Side-chain substitutions in a minibinder against a Uma2 family endonuclease

The starting design is a 91-residue minibinder that lies along one face of a Uma2 family endonuclease from Actinomycetota, possibly a single domain of that protein. Every structure here is modelled, and each gain, loss or lack of change is a computational estimate, not a measurement.

Target sequence: MTTMRATIPTGPWTVADLDDLPRDSPTVRYELIDGALLVTSEPTLQHQRVNARLLRVLQDAAPPGLEVFLPIDVRLSPVRQIVPDITVVRSSDATGKRLSGRPLLVVEVQSPSTRAVDLTLKRRVLEETGVPSYWLVEPDALVLTVLELDGGTYREVARVSGDQPFDAVRPFPVRIVPADLSR

Starting binder sequence: NSEDIKSPWSEEEVKEAIREAFVEFAGGNVDAEVVELRPIFKNEDVVLWAARIVFEDLETGEKYVVNVIGIVPQEGEVKADLIIPYKPELL

In silico complex, binder last:
Amino acid sequence: MTTMRATIPTGPWTVADLDDLPRDSPTVRYELIDGALLVTSEPTLQHQRVNARLLRVLQDAAPPGLEVFLPIDVRLSPVRQIVPDITVVRSSDATGKRLSGRPLLVVEVQSPSTRAVDLTLKRRVLEETGVPSYWLVEPDALVLTVLELDGGTYREVARVSGDQPFDAVRPFPVRIVPADLSR
Amino acid sequence: NSEDIKSPWSEEEVKEAIREAFVEFAGGNVDAEVVELRPIFKNEDVVLWAARIVFEDLETGEKYVVNVIGIVPQEGEVKADLIIPYKPELL
Repeated sequence: MTTMRATIPTGPWTVADLDDLPRDSPTVRYELIDGALLVTSEPTLQHQRVNARLLRVLQDAAPPGLEVFLPIDVRLSPVRQIVPDITVVRSSDATGKRLSGRPLLVVEVQSPSTRAVDLTLKRRVLEETGVPSYWLVEPDALVLTVLELDGGTYREVARVSGDQPFDAVRPFPVRIVPADLSR
Repeated sequence: NSEDIKSPWSEEEVKEAIREAFVEFAGGNVDAEVVELRPIFKNEDVVLWAARIVFEDLETGEKYVVNVIGIVPQEGEVKADLIIPYKPELL
């Protein structure tokens, strides 16, 4: 955000309000959870290392017709917009400036300040949106938690750490070994 | 109990962390002061702080007030992420 204007709107934030914020700020990330603006700062090197290596594993395994993105705006409603660390989508939903459909997978690489929000508010938003898979990675502990949507709520289908592999079926076949994300 | 919430950081350190996070959010073009600060929640990872910020837009000279929730880790650097439930209001 480069300036605050004289007529700053009052009340809950909307996705339209985010369009007026700086989009190219390298150090600030904006998310909107039911009208509350969440502002987060630059991740650690370990966060970025784990994120980058997981992104590569997913991109290498993705079949034709699916794409794996670095952080992008995922607009879910007029009052809900998140910026996941990794998003897997159908290529047909990624033809314009913004994602036009629901993601197949959202991955959050966690920090202490984001962990509570990831496990509570974002989990609920993703459940209500109907995102089939939600993965959470603790970058220092090297723990991957895998949630899959079942009957409208997420069920933990796997929790692996260190050298323990996870062999995903959704969104596509891929093996994840948490320790490999830090090497 | 909010009154018994302990933090590894002094209130002065927390105010500065929240002020810095807010100034960065605003793009650096504000003069901000945390005028009220109170811890409201704690878990093993973080302390949440209710903070009231008064700031001046340095381009327009207009002054605003905003309430934020600072999310401050219990370990590492004293830094804050912010939840801003409502937009700033003109003073």

The binder's fourth strand pairs with a target strand, L82 and I84 forming backbone hydrogen bonds to target V39 and L37, while D81 hydrogen-bonds to target S41 and S113. In the following loop, binder K87 forms a salt bridge with target D17 and a backbone hydrogen bond with G11, and binder I84, K87 and P88 gather around target W13. On the binder's first helix, F25 lies against target Y30, L37 and V39. Each new design is made from the baseline, the best design so far, and compared with it.

The first design carries K87Y and P88M, and its complex is likely far looser than the baseline's. The model cannot place this binder reliably, so its contacts are unknown. Both original loop residues rest against target W13. Losing the lysine's charge pairing with target D17, or the proline's rigidity, could be responsible.

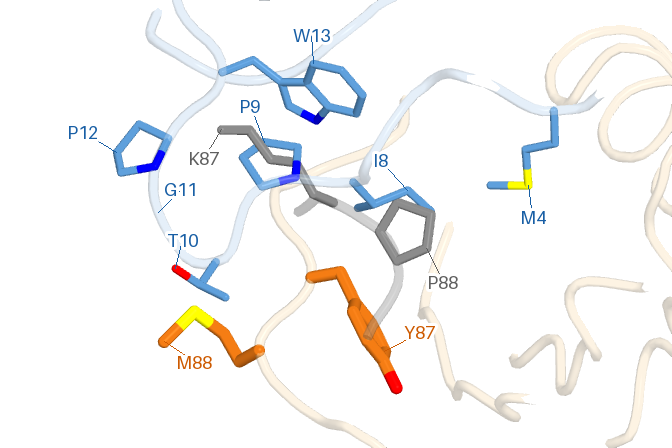
Close-up of K87Y and P88M with target P9, G11 and W13, showing old side chains in gray, new ones in orange and target residues in blue. Only one of the repeated predictions is pictured each time, with dashes for its possible hydrogen bonds; the description keeps to bonds found in a majority of the models.

In silico, V46T, Y64W, I84L and K87A together should lower affinity greatly. Binder T46 moves closer to target P112 and S113, but W64 lacks the tyrosine's hydrogen bond to the backbone of target R5. L84 keeps its backbone bonds while losing side-chain contact with target L37 and V39, and A87 gives up both the salt bridge and the bond to target G11. The damage may be spread over several sites.

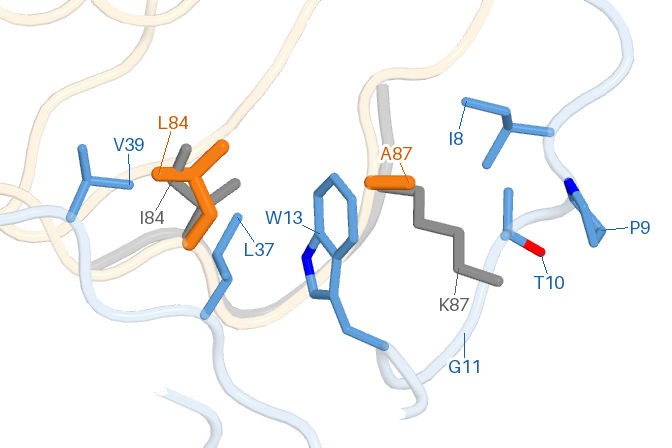
Close-up of K87A and I84L with target G11, W13, L37 and V39.

Scored against the target, the design with F25I, E59N, P85R and K87R shows a large predicted loss in affinity. Binder I25 loses contact with target L37 and the backbone bond to Y30, while positions 59 and 85 contribute little before or after. R87 still pairs with target D17, but its bond to G11 disappears and binder P88 leaves target W13. Keeping the positive charge is not enough in this combination.

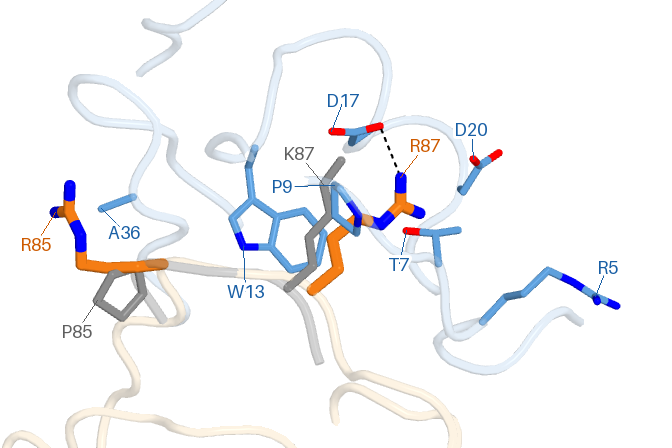
Close-up of K87R and P85R with target P9, W13, D17 and A36.

In the design with E11K, R38K, P73F and E89K, the modelled interaction is strengthened. Binder positions 11 and 38 make no lasting contact with the target, and K89 touches target T10 as the glutamate did. On the third strand, F73 lies against target S113, where the proline met P112. Binder F25 also gains contact with target W13 but loses its bond to Y30. The new ring or the more positive surface may help, though neither is tested alone. All four substitutions enter the baseline.

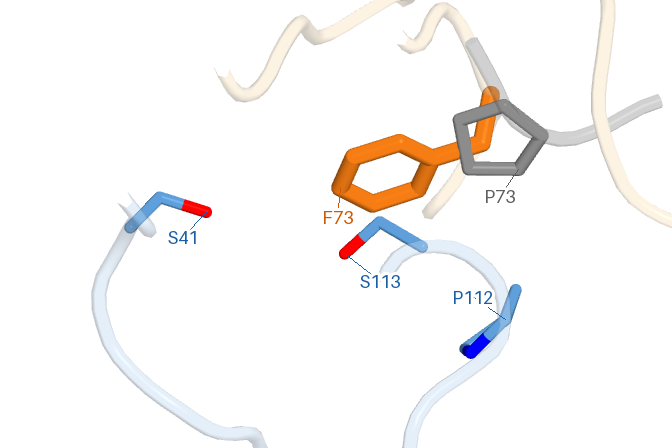
Close-up of P73F with target S41, P112 and S113.

For F25A with E56K, the model expects binding to rise. The phenylalanine touches a broad hydrophobic patch of target M4, W13, L21, Y30, L37 and V39. Alanine keeps only V39, but restores the backbone hydrogen bond to Y30, and binder Y86 gains a backbone bond to target W13. A small side chain may let the helix settle closer, although K56, which has no steady target contact, could also contribute. Both substitutions are carried forward.

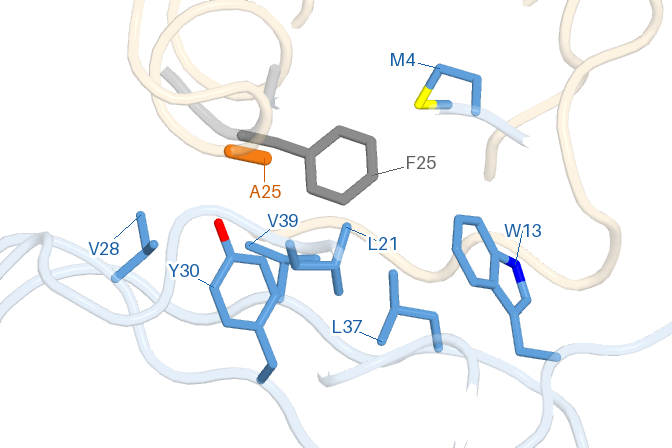
Close-up of F25A with target W13, L21, Y30, L37 and V39.

With A25Y, the complex is likely much looser than the baseline's. The tyrosine lies against target Y30 and V39, but the backbone bond to Y30 is lost, as is the bond from binder Y86 to target W13. This single substitution suggests that bulk here costs more in backbone fit than it returns in hydrophobic contact.

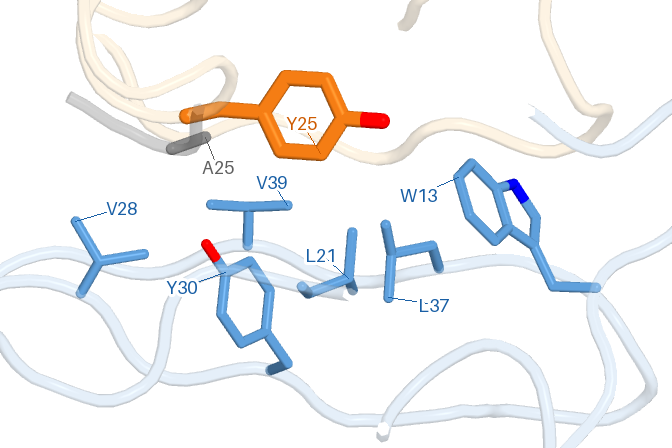
Close-up of A25Y with target V28, Y30, L37 and V39.

In silico, I71L, L82G, I84Q and K89R should sharply reduce affinity. No dependable bound arrangement emerges. In the baseline, binder I71 touches target S113, K89 only grazes T10, and L82 and I84 make the strand pairing. Glycine tends to destabilize a strand, and glutamine puts a polar group beside target W13 and L37, so either might undo that pairing.

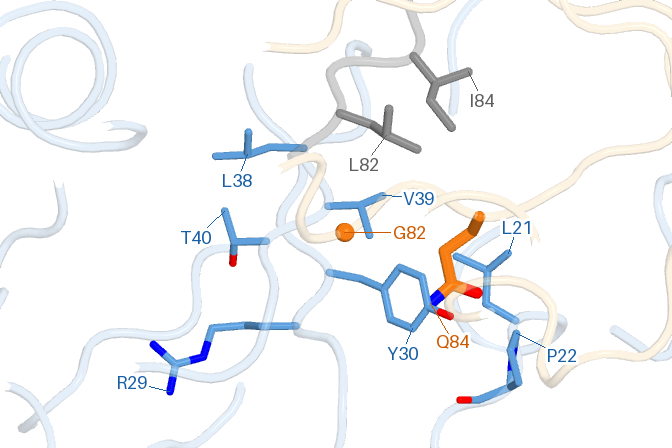
Close-up of I84Q and L82G, with the variant laid onto the earlier design's pose near target Y30, L38 and V39.

Design L48A, scored against the target, gives a predicted gain in affinity. Neither residue at this second-strand position makes a steady target contact. Elsewhere, binder E75 now meets target T44 and binder I83 meets target L38, while binder D45 leaves target P112. The effect appears indirect, perhaps a small adjustment of the binder's sheet. L48A joins the baseline.

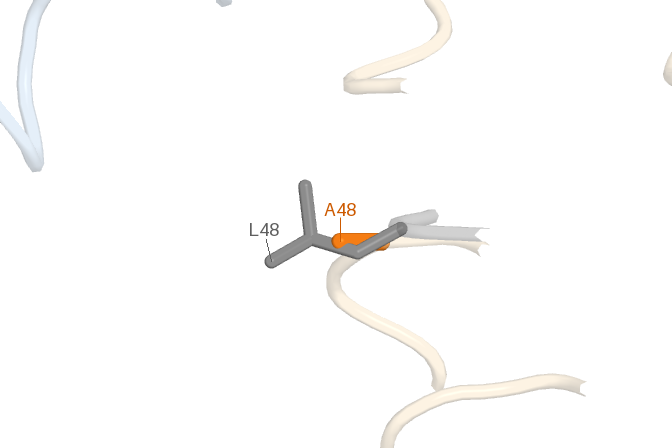
Close-up of L48A, with no target residue near enough to be drawn.

In the design with E59L and K87Y, the predicted interaction is weakened. Binder position 59 loses only a glancing contact with target M1. Y87 retains the backbone bond to target G11 and lies against P9, W13 and D17, but a neutral ring cannot form the salt bridge. That missing charge is the likelier cause.

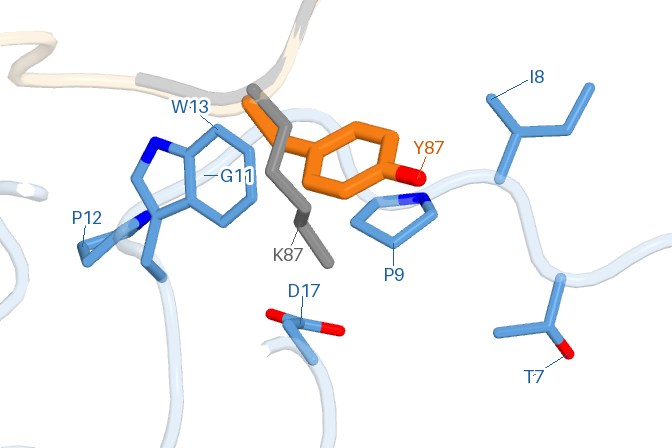
Close-up of K87Y with target P9, G11, W13 and D17.

For Y86N, the model expects binding to hold. Asparagine loses the ring's contact with target P12 but keeps the contact with G11 and the backbone bond to W13. This loop position appears to work mainly through its backbone. The baseline keeps Y86.

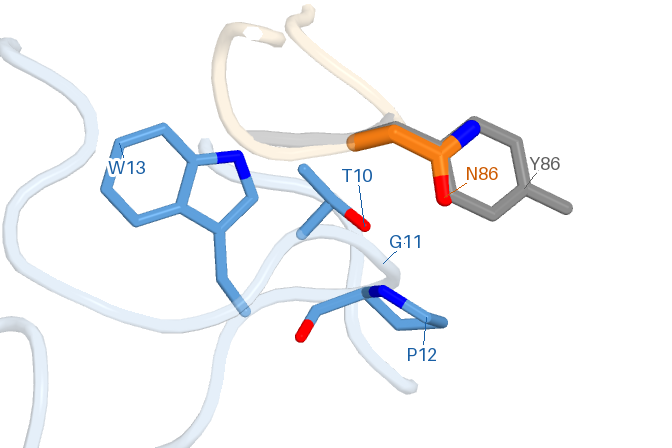
Close-up of Y86N with target G11, P12 and W13.

The complex formed with D57S is likely about as tight as the baseline's. The second-strand aspartate hydrogen-bonds to target T3, which the shorter serine does not reach, and binder E75 also slips from target T44. These peripheral contacts seem dispensable, and the baseline is unchanged.

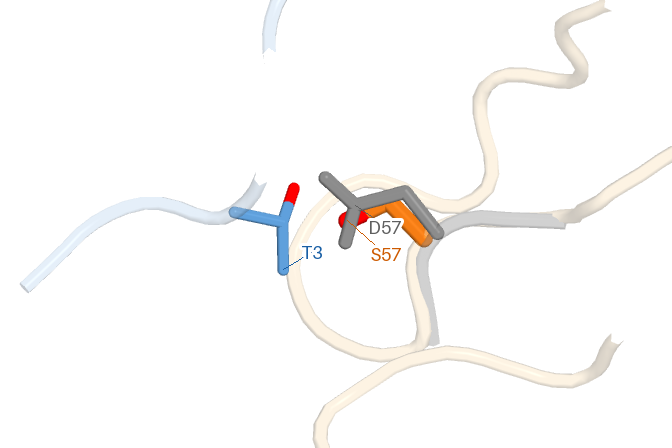
Close-up of D57S with target T3.

In silico, E75Y should leave affinity much as it is. Tyrosine in this binder loop keeps the glutamate's contact with target T44 and adds one with P112. A ring can stack well against proline, but here the extra contact brings no evident benefit and is not adopted.

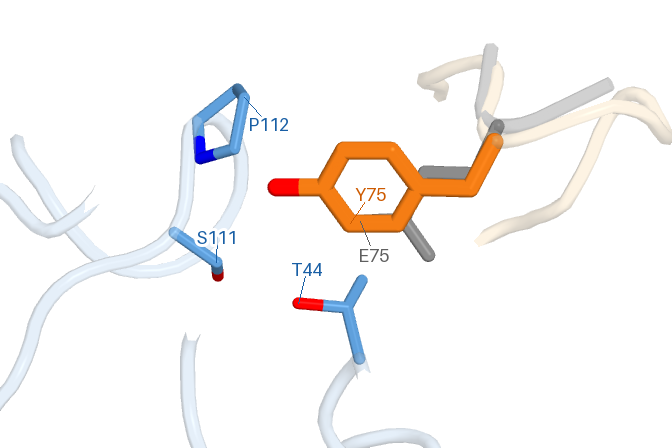
Close-up of E75Y with target T44, S111 and P112.

Design I83Q shows a predicted loss in affinity. In the middle of the paired strand, isoleucine sits against target L38, whereas glutamine only brushes target L37, L38 and V117. A branched, hydrophobic side chain probably suits both the strand conformation and these greasy neighbors better than a flexible amide does.

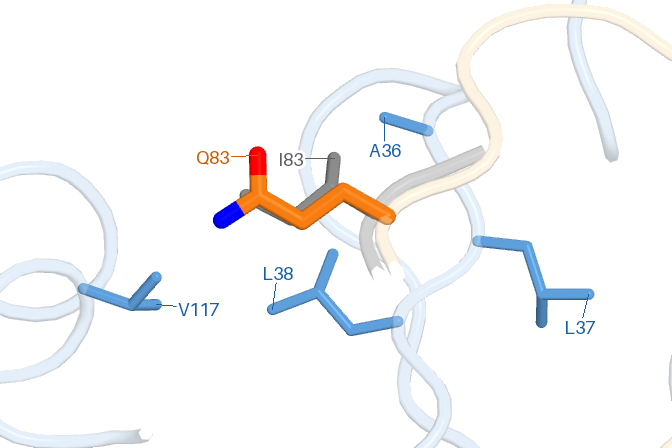
Close-up of I83Q with target L37, L38 and V117.

In the Y64F design, the modelled interaction is preserved. Removing the hydroxyl from this third-strand residue ends its steady contact with target R5, apparently at little cost. As with D57S, a contact near the target's N terminus seems to matter little. Y64 stays in the baseline.

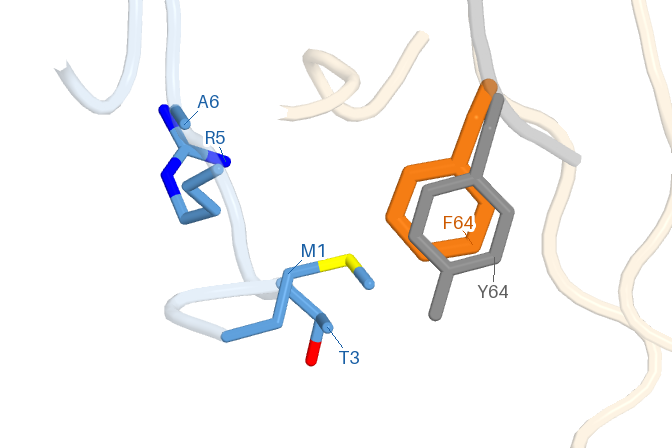
Close-up of Y64F with target T3, R5 and A6.

For E59W, P85N, Y86M and K89W together, the model expects binding to fall steeply. Neither tryptophan finds a steady partner on the target. Binder N85 gains contact with target A36, while M86 keeps the backbone bond to target W13 but leaves G11 and P12. Since position 86 tolerates asparagine, losing the proline's restraint on the loop is a plausible cause, but the contacts do not settle it.

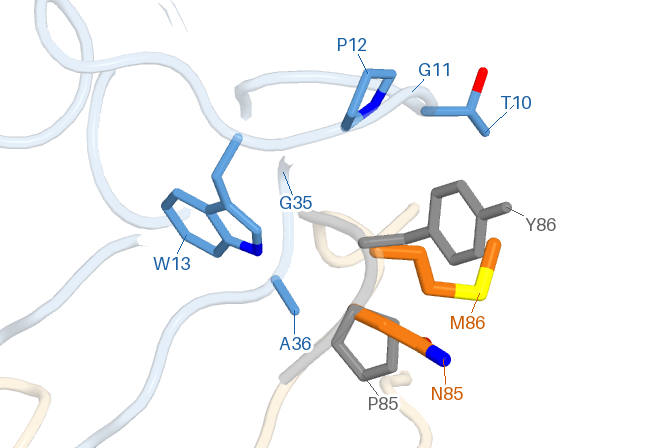
Close-up of Y86M and P85N with target G11, P12, W13 and A36.

With V35T and Y86L, the complex is likely no different in strength from the baseline's. Binder position 35, on the first strand, has no steady target contact either way. L86 reproduces the tyrosine's contacts with target G11 and P12 and its backbone bond to W13, again suggesting that no ring is needed. Neither substitution is kept.

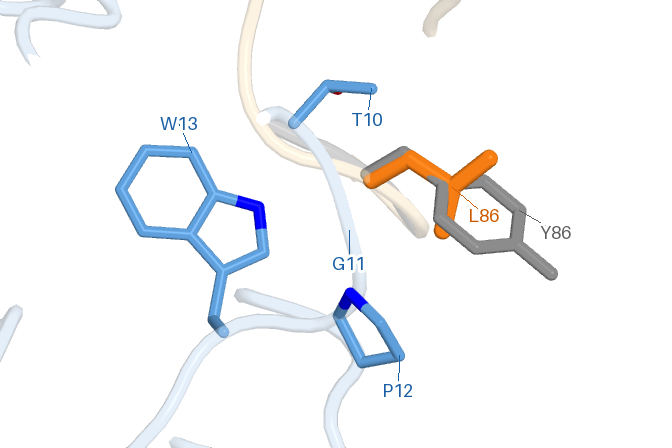
Close-up of Y86L with target G11, P12 and W13.

In silico, A25I with I84F should lower affinity considerably. Binder F84 keeps its backbone bonds and additionally reaches target V39, which I25 also touches. However, the bond from position 25 to target Y30 is lost, binder E24 leaves target V28, and binder K87 loses its bond to target G11. Two enlarged side chains at the same patch may push the partners apart.

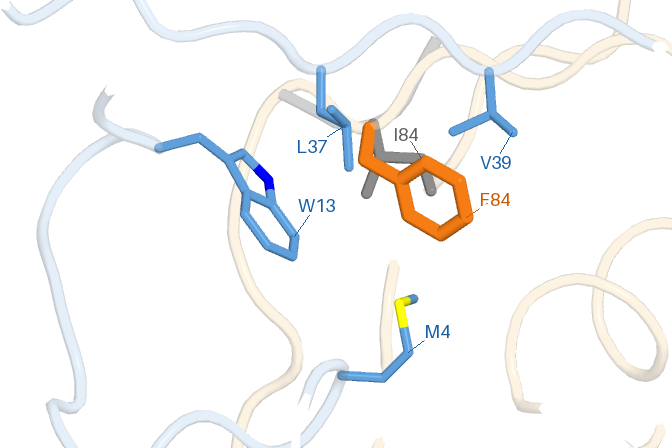
Close-up of I84F with target M4, W13, L37 and V39.

Scored against the target, the design with E59K, I84E, P88E and L90F gives a large predicted loss in affinity. The model finds no reliable way to dock it. Binder E59 and L90 hardly engage the target in the baseline, whereas I84 and P88 both rest against target W13. Charged glutamates would suit that hydrophobic surface poorly and might also be repelled by target D17.

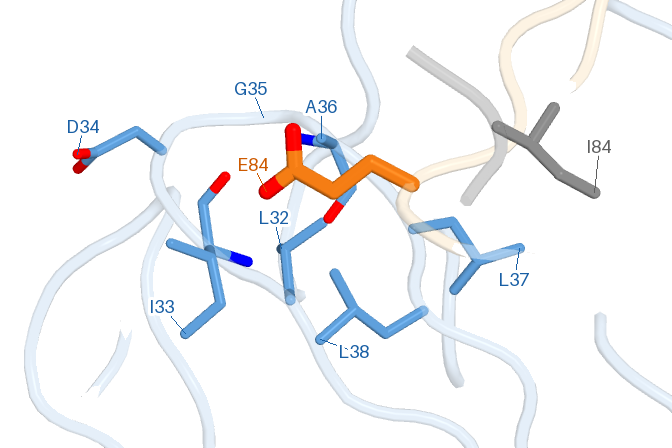
Close-up of I84E, with the variant laid onto the earlier design's pose near target A36, L37 and L38.

The best design overall is the baseline reached with L48A, which also carries E11K, F25A, R38K, E56K, P73F and E89K. It is predicted to bind far better than the starting design, and its interface is modelled with confidence.

Final binder sequence: NSEDIKSPWSKEEVKEAIREAFVEAAGGNVDAEVVELKPIFKNEDVVAWAARIVFKDLETGEKYVVNVIGIVFQEGEVKADLIIPYKPKLL

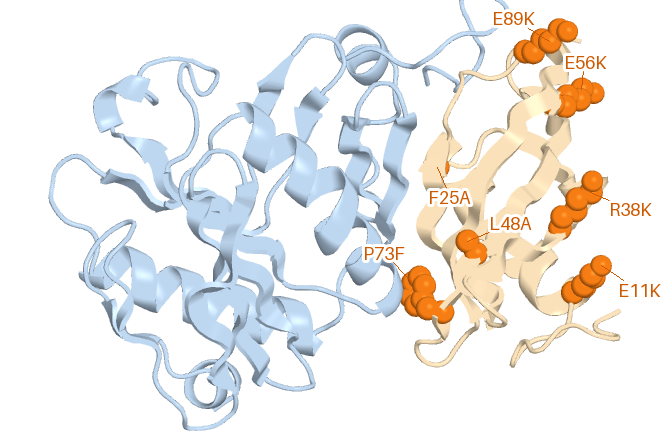
The whole final complex, with the target in pale blue, the binder in pale orange and the side chains that differ from the start as orange spheres.

For this target, the predictions favor a binder that pairs its backbone with target L37 and V39 and wraps a loop around target W13. They favor hydrophobic, branched isoleucines at binder positions 83 and 84, lysine at 87 facing target D17, and prolines at 85 and 88. Only position 83 among these is tested alone, so the others rest on combined substitutions. Binder D81 retains its hydrogen bonds to target S41 and S113 but is never varied.

The predictions also favor a small residue at binder position 25, where alanine accommodates the backbone bond to target Y30, and alanine at 48, which seems to act indirectly. Phenylalanine at 73 belongs to a favorable combination, while positions 57, 64, 75 and 86 each tolerate some change. They argue against restoring bulk at 25, putting polar or charged side chains at 83 or 84, and removing the positive charge at 87. Added side-chain contact is not favored when it comes at the expense of backbone hydrogen bonds.